# Fitting a helical minibinder to a uracil-DNA glycosylase-like domain

How does a helix grip a surface of loops and positively charged side chains that water already solvates well? This is the problem posed by a site on a uracil-DNA glycosylase-like domain-containing protein from Pseudomonadota. All complex structures here are predicted, and effects on binding are computed from them, not measured.

Target sequence: MNLEKFEAELKDLVGKPFHDRPFVCDGSPLDCQVFIVGINAASKMKEDFWDFWRPGYGFDKQAWYRAYLNSRTKTSRTRTAMQIVMDEAISMNGNARFIETNIYSIPTARERMLKREQMSTQVFDFLLETIKPKILLVHGAKPNRYLQKNGYGNSRVIETPHFVRISHEFARARGREIAQALAGA

Starting minibinder, 70 residues: HHHSPADEELAAELREKISYVKEAIEELRDIADNQGGILSQPIKNDIDDDINELESLLDDLEDELEKAES

Here is the predicted structure of the unmutated complex.
């Protein structure tokens, strides 16, 4: 799989009318070893996923993060915890590369309006099957149940409560655990 | 299979937390609905983020309650 083929297959899965937001990473998702997995995208933004996609490079996380900050007055507790995990892991293993993703690509508000047969995991399943990450950091009961039922291949699963429930020290400990697992892999 | 006294105490605590979280969600939704015309879009997005985080917390608490009662 190369980036151009990945982009083409992703475009077939991600619907423009629904403004799906399948993931956040910097550069090529094919180079990422770690997924951070939640249940669905929650943060409202006016930009589309493709506004941050750069052909030949991948996803522009810097541009995404600026847009995220510009759309609100504060960072969420979930965003803060997630950043602490990644920062700690990278401090111990500078090669650590992350994808932030969700089981469902549809924002939470639309999830409540959709019938069960309208909710899709196709984008997440594509990412998991294509990238085959070494580590899945899974936060919250629902995404953990999904993976236990549907499988995760040979990835190492690190299970946590939803990030809104964890302390900064707990987040740092998960970051260290990720760095150690990457080093032993 | 069976419920220990500790499981019953945990279930009671979880029901109280669930009720409190549900009330907090309703209060935030009322603010967004009743004051939406005077709130800036960034503040509305902050409120939506808070609601979504509380709903995620509720999911975790309900899963824990199910386990304590099973």
């Amino acid at each position: 799989m190369n980036l151009e083929k990945f982009e083409a297959e992703l475009k077939d899965l991600v619907g423009k009318p629904f403004h799906d937001r399948p993931f956040v990473c910097d550069g090529s998702p094919l180079d990422c070893q770690v997924f951070i997995v939640g249940i669905n995208a929650a943060s409202k933004m006016k930009e589309d996923f493709w506004d941050f996609w750069r052909p030949g490079y991948g996803f522009d996380k810097q541009a995404w993060y600026r847009a995220y900050l510009n759309s609100r007055t504060k960072t969420s507790r979930t965003r803060t915890a997630m950043q602490i995990v990644m920062d700690e892991a990278i401090s111990m293993n500078g090669n650590a590369r992350f994808i932030e993703t969700n089981i469902y690509s549809i924002p939470t508000a639309r999830e409540r309006m959709l019938k069960r047969e309208q909710m899709s995991t196709q984008v997440f399943d594509f990412l998991l099957e294509t990238i085959k990450p070494k580590i899945l950091l899974v936060h919250g009961a629902k995404p953990n149940r999904y993976l236990q039922k549907n499988g995760y291949g040979n990835s190492r699963v690190i299970e946590t409560p939803h990030f809104v429930r964890i302390s900064h020290e707990f987040a740092r400990a998960r970051g260290r655990e990720i760095a150690q697992a990457l080093a032993g892999a | 299979h069976h419920h220990s006294p500790a499981d019953e105490e945990l279930a009671a605590e979880l029901r109280e937390k669930i009720s409190y979280v549900k009330e907090a969600i309703e209060e935030l939704r009322d603010i967004a609905d009743n004051q939406g015309g005077i709130l800036s879009q960034p503040i509305k997005n902050d409120i939506d983020d808070d609601i979504n985080e509380l709903e995620s917390l509720l999911d975790d608490l309900e899963d824990e309650l199910e386990k304590a009662e099973s």

The binder meets the site with its second helix. Each mutant is built on and compared with the reference, meaning the best design so far. Substitutions are always in the binder.

## P42->Y

Binder P42, early in helix 2, rests against target R72. Tyrosine here is predicted to be damaging. It keeps that contact and adds target S71, so the contacts do not explain the loss.

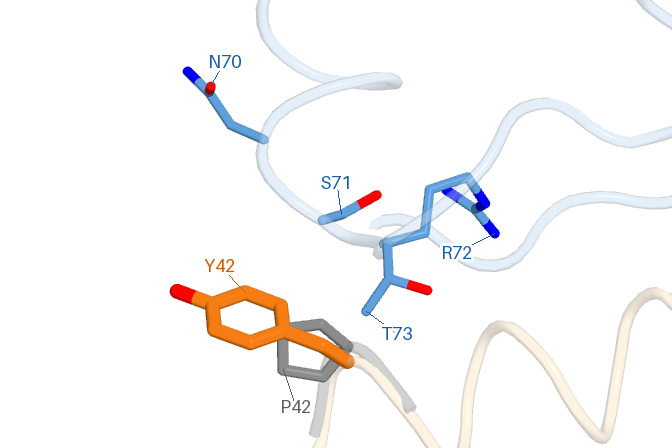
P42->Y beside target S71 and R72, with the old side chain gray, the new one orange and target residues blue. Each close-up shows one of several predicted models, with close polar atoms joined by dashes; the text follows the consensus of the predictions, so the two can differ.

## D60->E and D63->F

D60 hydrogen-bonds to the backbone of target A141 and H162 and pairs with R165; D63 touches target A141 and pairs with R145. Computed binding goes up, and this mutant becomes the reference.

Both salt bridges disappear, but E60 keeps the backbone bonds while lying against target G140, H162 and R165, and F63 covers target A141 and R145. Added packing may outweigh exposed charge pairs, though neither substitution can be credited alone.

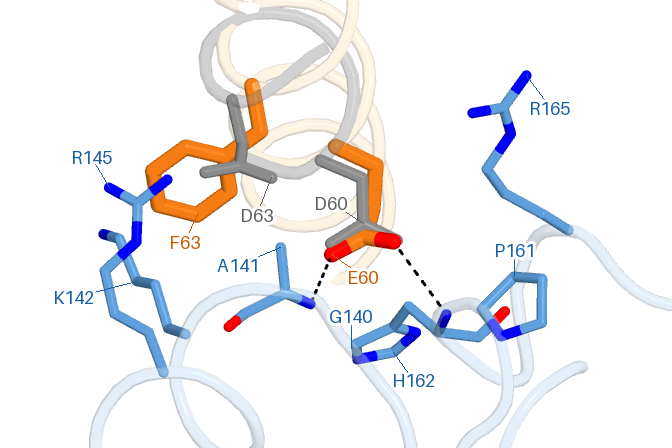
D60->E and D63->F among target A141, R145, H162 and R165.

## N45->Q

N45 hydrogen-bonds to the backbone of target S71 and touches R72. The mutant underperforms in silico. Q45 reaches both residues without making the bond, and binder E60 loses its bond to target H162. The extra methylene probably carries the amide past its partner.

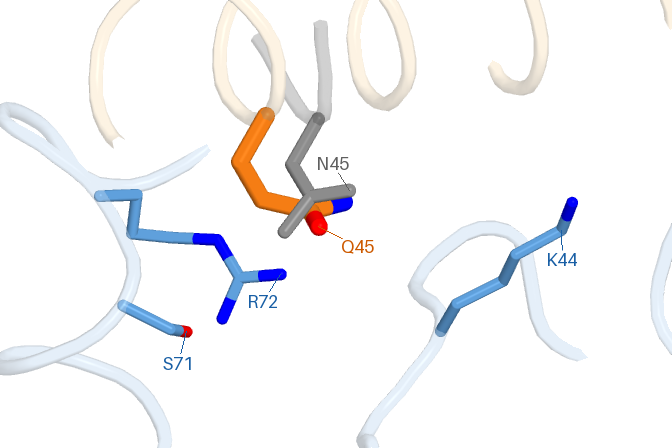
N45->Q near target K44, S71 and R72.

## P42->K, D48->S, E53->D and D59->T

P42, D48 and D59 contact target R72, K44 and K142 respectively, while E53 hydrogen-bonds to target S76, R77 and T78. This mutant is expected to be a much weaker binder. No reliable pose emerges; removing two acids that face lysines is a possible cause.

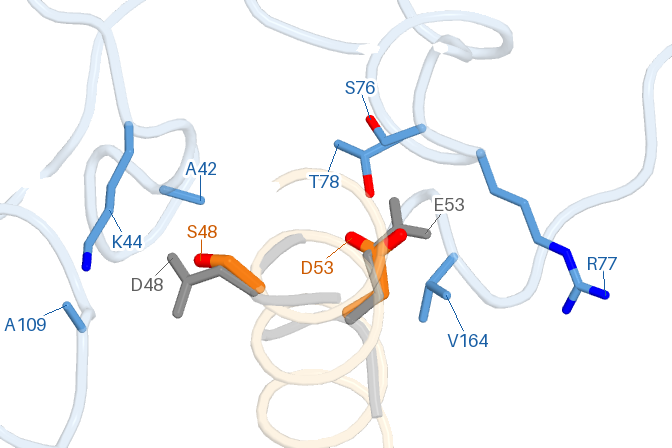
E53->D and D48->S, laid onto the earlier design's pose, near target K44, R77 and T78.

## S56->F

S56 touches and hydrogen-bonds to target H162. With phenylalanine, the design is predicted to bind more tightly and becomes the reference. The ring gives up the hydrogen bond but spans target I39, A42 and H162, plausibly burying a nonpolar patch that serine is too small to cover.

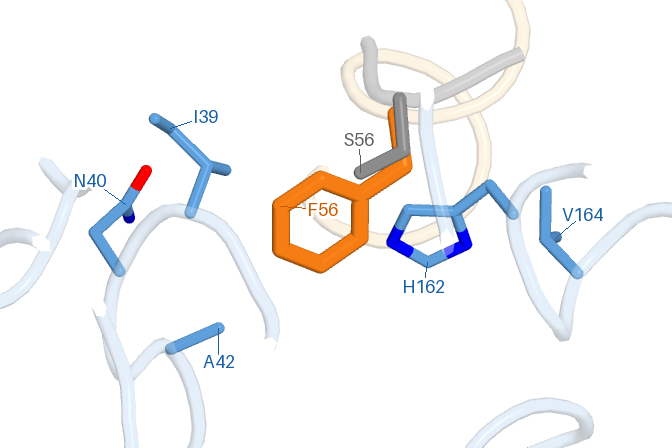
S56->F beside target I39, A42 and H162.

## P42->K, F56->N, E60->D and E64->D

P42 touches target R72, F56 covers the nonpolar patch, E60 bonds to target backbone, and E64 pairs with target R165. Computed binding goes down.

K42 adds target S71 and T73, and D64 keeps its salt bridge. N56 bonds to target H162 but leaves I39 and A42, while D60 loses target G140 and regains the R165 bridge. Reduced packing at 56 and 60 may be responsible.

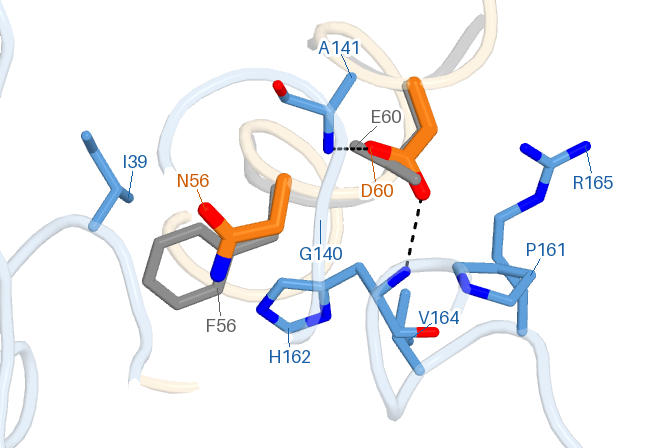
E60->D and F56->N among target I39, G140, H162 and R165.

## E53->D

E53 hydrogen-bonds to target T78 and the backbone of R77 and T78, and touches S76 and V164. Shortening it is predicted to be tolerated, with no clear gain, so the reference stays. D53 retains bonds to target R77 and the T78 side chain, and binder D46 gains one to target K74, perhaps offsetting the lost T78 backbone bond.

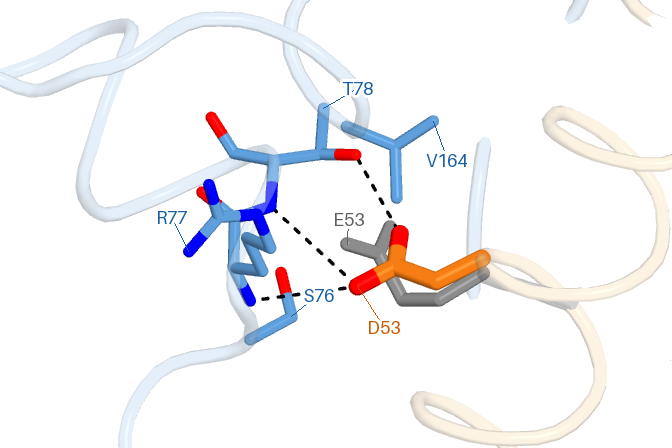
E53->D with target S76, R77, T78 and V164.

## D59->Q

D59 lies against target K142 in a salt bridge. The mutant is predicted to bind more weakly. Neutral Q59 only grazes target I39 and K142, which suggests that this particular charge pair matters.

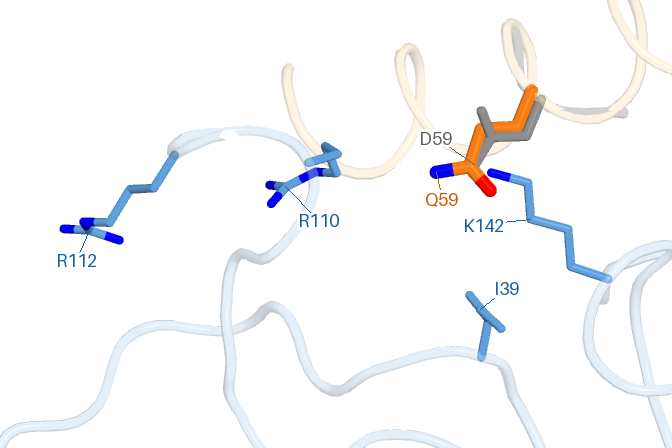
D59->Q near target I39, R112 and K142.

## D49->R and E53->Y

D49 pairs with target R72, and E53 bonds to target R77 and T78. Computed binding goes down sharply, leaving the binder's placement uncertain. Arginine would likely repel target R72, and tyrosine may not fit where a carboxylate accepts several hydrogen bonds.

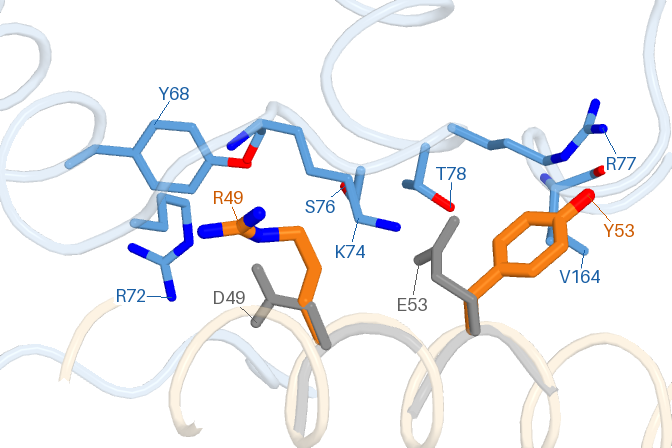
E53->Y and D49->R, superimposed on the earlier design's pose, near target R72, R77 and T78.

## P42->L, F56->W, L61->F and E64->K

P42 touches target R72 and F56 covers the patch; L61 grazes target R165, with which E64 pairs. The combination is predicted to be severely damaging.

L42 adds target T73 and F61 remains peripheral. W56 bonds to target N40 but loses I39, and K64 puts a positive charge beside target R165. That repulsion is a likely contributor, though it is not tested alone.

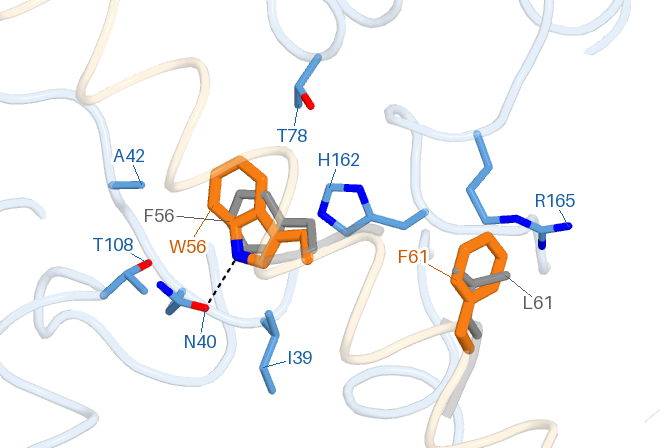
F56->W and L61->F among target I39, N40, H162 and R165.

## A32->L, P42->K, E53->D and E64->D

A32, in helix 1, has no persistent target contact. P42 touches target R72, E53 bonds to target R77 and T78, and E64 pairs with target R165. This mutant outperforms the reference in silico and replaces it.

L32 still makes no lasting contact, K42 spreads across target S71, R72 and T73, and both shortened acids keep their main partners. Since E53->D alone is neutral, the gain presumably involves the other substitutions, whose shares cannot be separated.

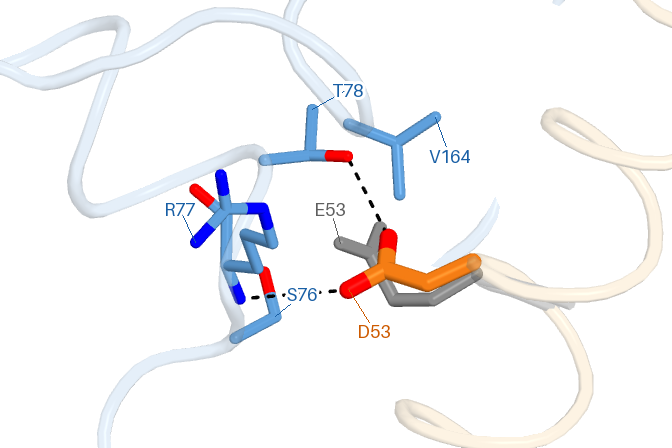
E53->D beside target S76, R77, T78 and V164.

## N45->W and D46->E

N45 bonds to the backbone of target S71; D46 bonds to both backbone and side chain of target T73. The mutant is expected to be a weaker binder.

W45 touches target K44, M45, K46 and S71 but forms no hydrogen bond. E46 shifts its backbone bond to target K74 and loses packing. As with N45->Q, losing the bond to target S71 may be costly.

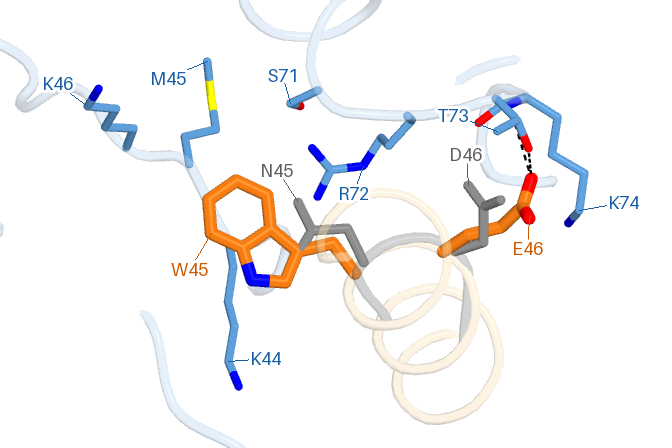
N45->W and D46->E near target K44, M45, S71, T73 and K74.

## D33->E and F56->N

D33, in helix 1, makes no consistent target contact, while F56 covers target I39, A42 and H162. Computed binding is essentially unchanged, and the reference stands. E33 stays off the interface, and N56 hydrogen-bonds to target H162. Asparagine may compensate for the missing ring better than serine does, although their similar contacts do not show why.

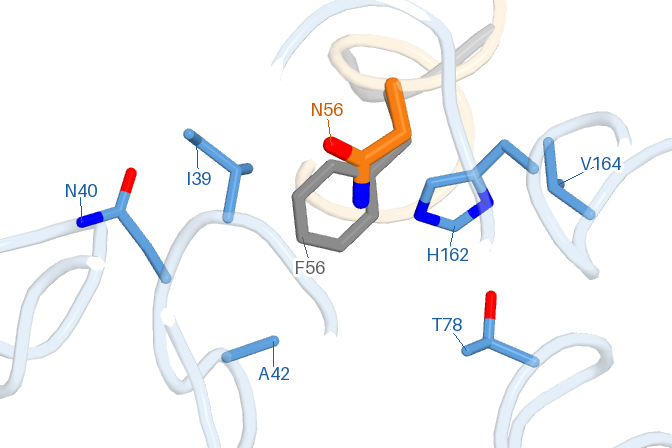
F56->N beside target I39, A42 and H162.

## K42->H and E55->W

K42 lies along target S71 to T73, and E55 pairs with target R112. These substitutions are predicted to be tolerated, but bring no gain and are not kept.

H42 bonds to the backbone of target N70, and W55 lies across target A109 to R112. Binder D59 and E62 now pair with target R112, possibly making up for the lost bridge.

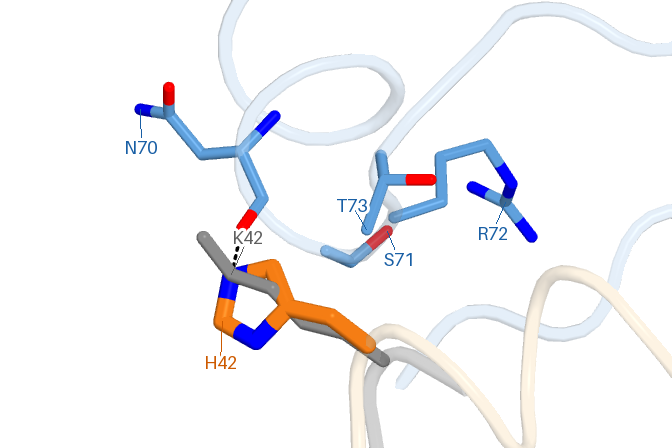
K42->H with target N70, S71, R72 and T73.

## R29->M, D48->I, D49->Y and N52->F

R29, in helix 1, sits near the like-charged target R112. D48 and D49 pair with target K44 and R72, and N52 bonds to the backbone of target A42. The mutant underperforms badly in silico, with no dependable pose. Losing three polar anchors probably outweighs any relief of repulsion.

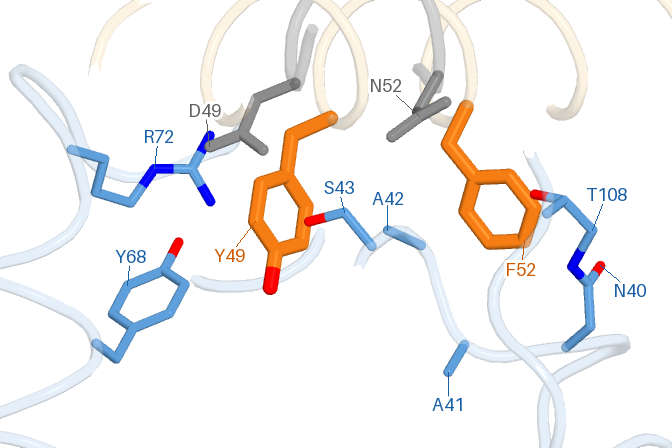
D49->Y and N52->F near target A42, Y68 and R72.

## I43->G, D49->P, E55->Q and L57->E

I43 brushes target T73, and L57 brushes target V164 and R165; D49 and E55 pair with target R72 and R112. The design is predicted to bind far more weakly and cannot be placed with confidence. Two salt-bridging acids are gone, and glycine and proline may also destabilize helix 2.

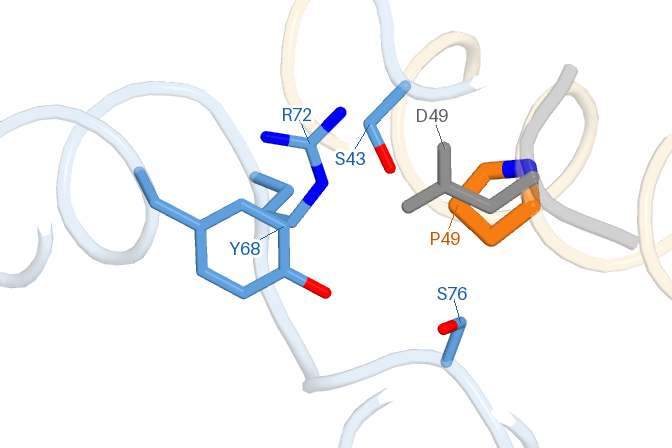
D49->P, laid onto the earlier design's pose, near target Y68, R72 and S76.

## D48->Q, D49->W, F56->L and E60->Y

D48 and D49 pair with target K44 and R72, F56 covers the patch, and E60 bonds to target A141 and H162. Computed binding goes down steeply. The pose is too uncertain to read, but removing three carboxylates facing a basic surface is a plausible cause.

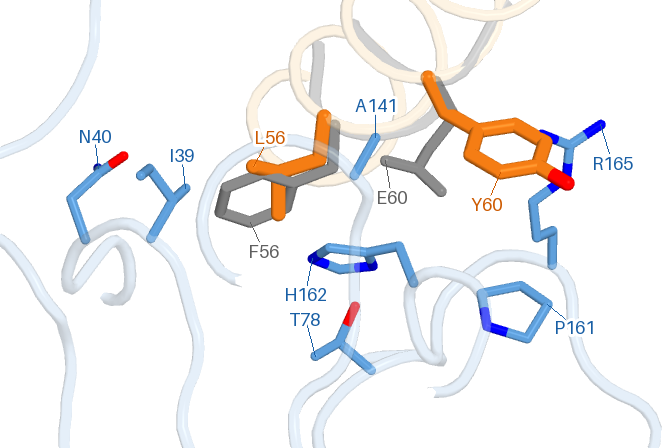
E60->Y and F56->L, superimposed on the earlier design's pose, near target I39, A141 and H162.

## The resulting design

The best design carries A32->L, P42->K, E53->D, S56->F, D60->E, D63->F and E64->D, and is expected to be a much stronger binder than the starting sequence.

Final sequence: HHHSPADEELAAELREKISYVKEAIEELRDILDNQGGILSQKIKNDIDDDINDLEFLLDELEFDLEKAES

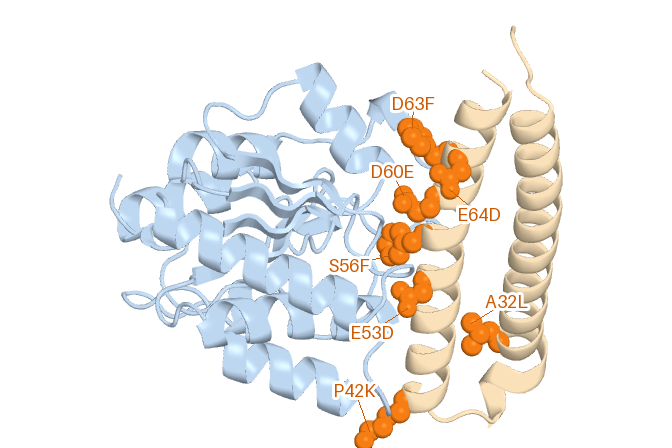
The final complex, with the target pale blue, the binder pale orange and side chains that differ from the start as orange spheres.

## What this target wants

The predictions favor an acidic helix whose polar groups reach the target's backbone. On the binder, this means asparagine at 45, either acid at 53, and a carboxylate at 60, probably glutamate. D59 facing target K142 has support from a single substitution; binder D46, D48, D49, N52 and an acid at 64 are supported only by combined changes.

Nonpolar contact is favored locally. Phenylalanine at 56 improves on serine in silico, though asparagine matches it in one background, and F63 is favored together with E60. Position 42 accepts lysine or histidine in the combinations tried, while tyrosine alone is disfavored.

The predictions argue against enlarging N45, neutralizing D59, replacing the acids facing target R72 or R165 with positive residues, and inserting helix breakers. Every mutant that replaces D49 loses a reliable pose, always alongside other substitutions, so the models favor keeping the acidic middle of helix 2 intact.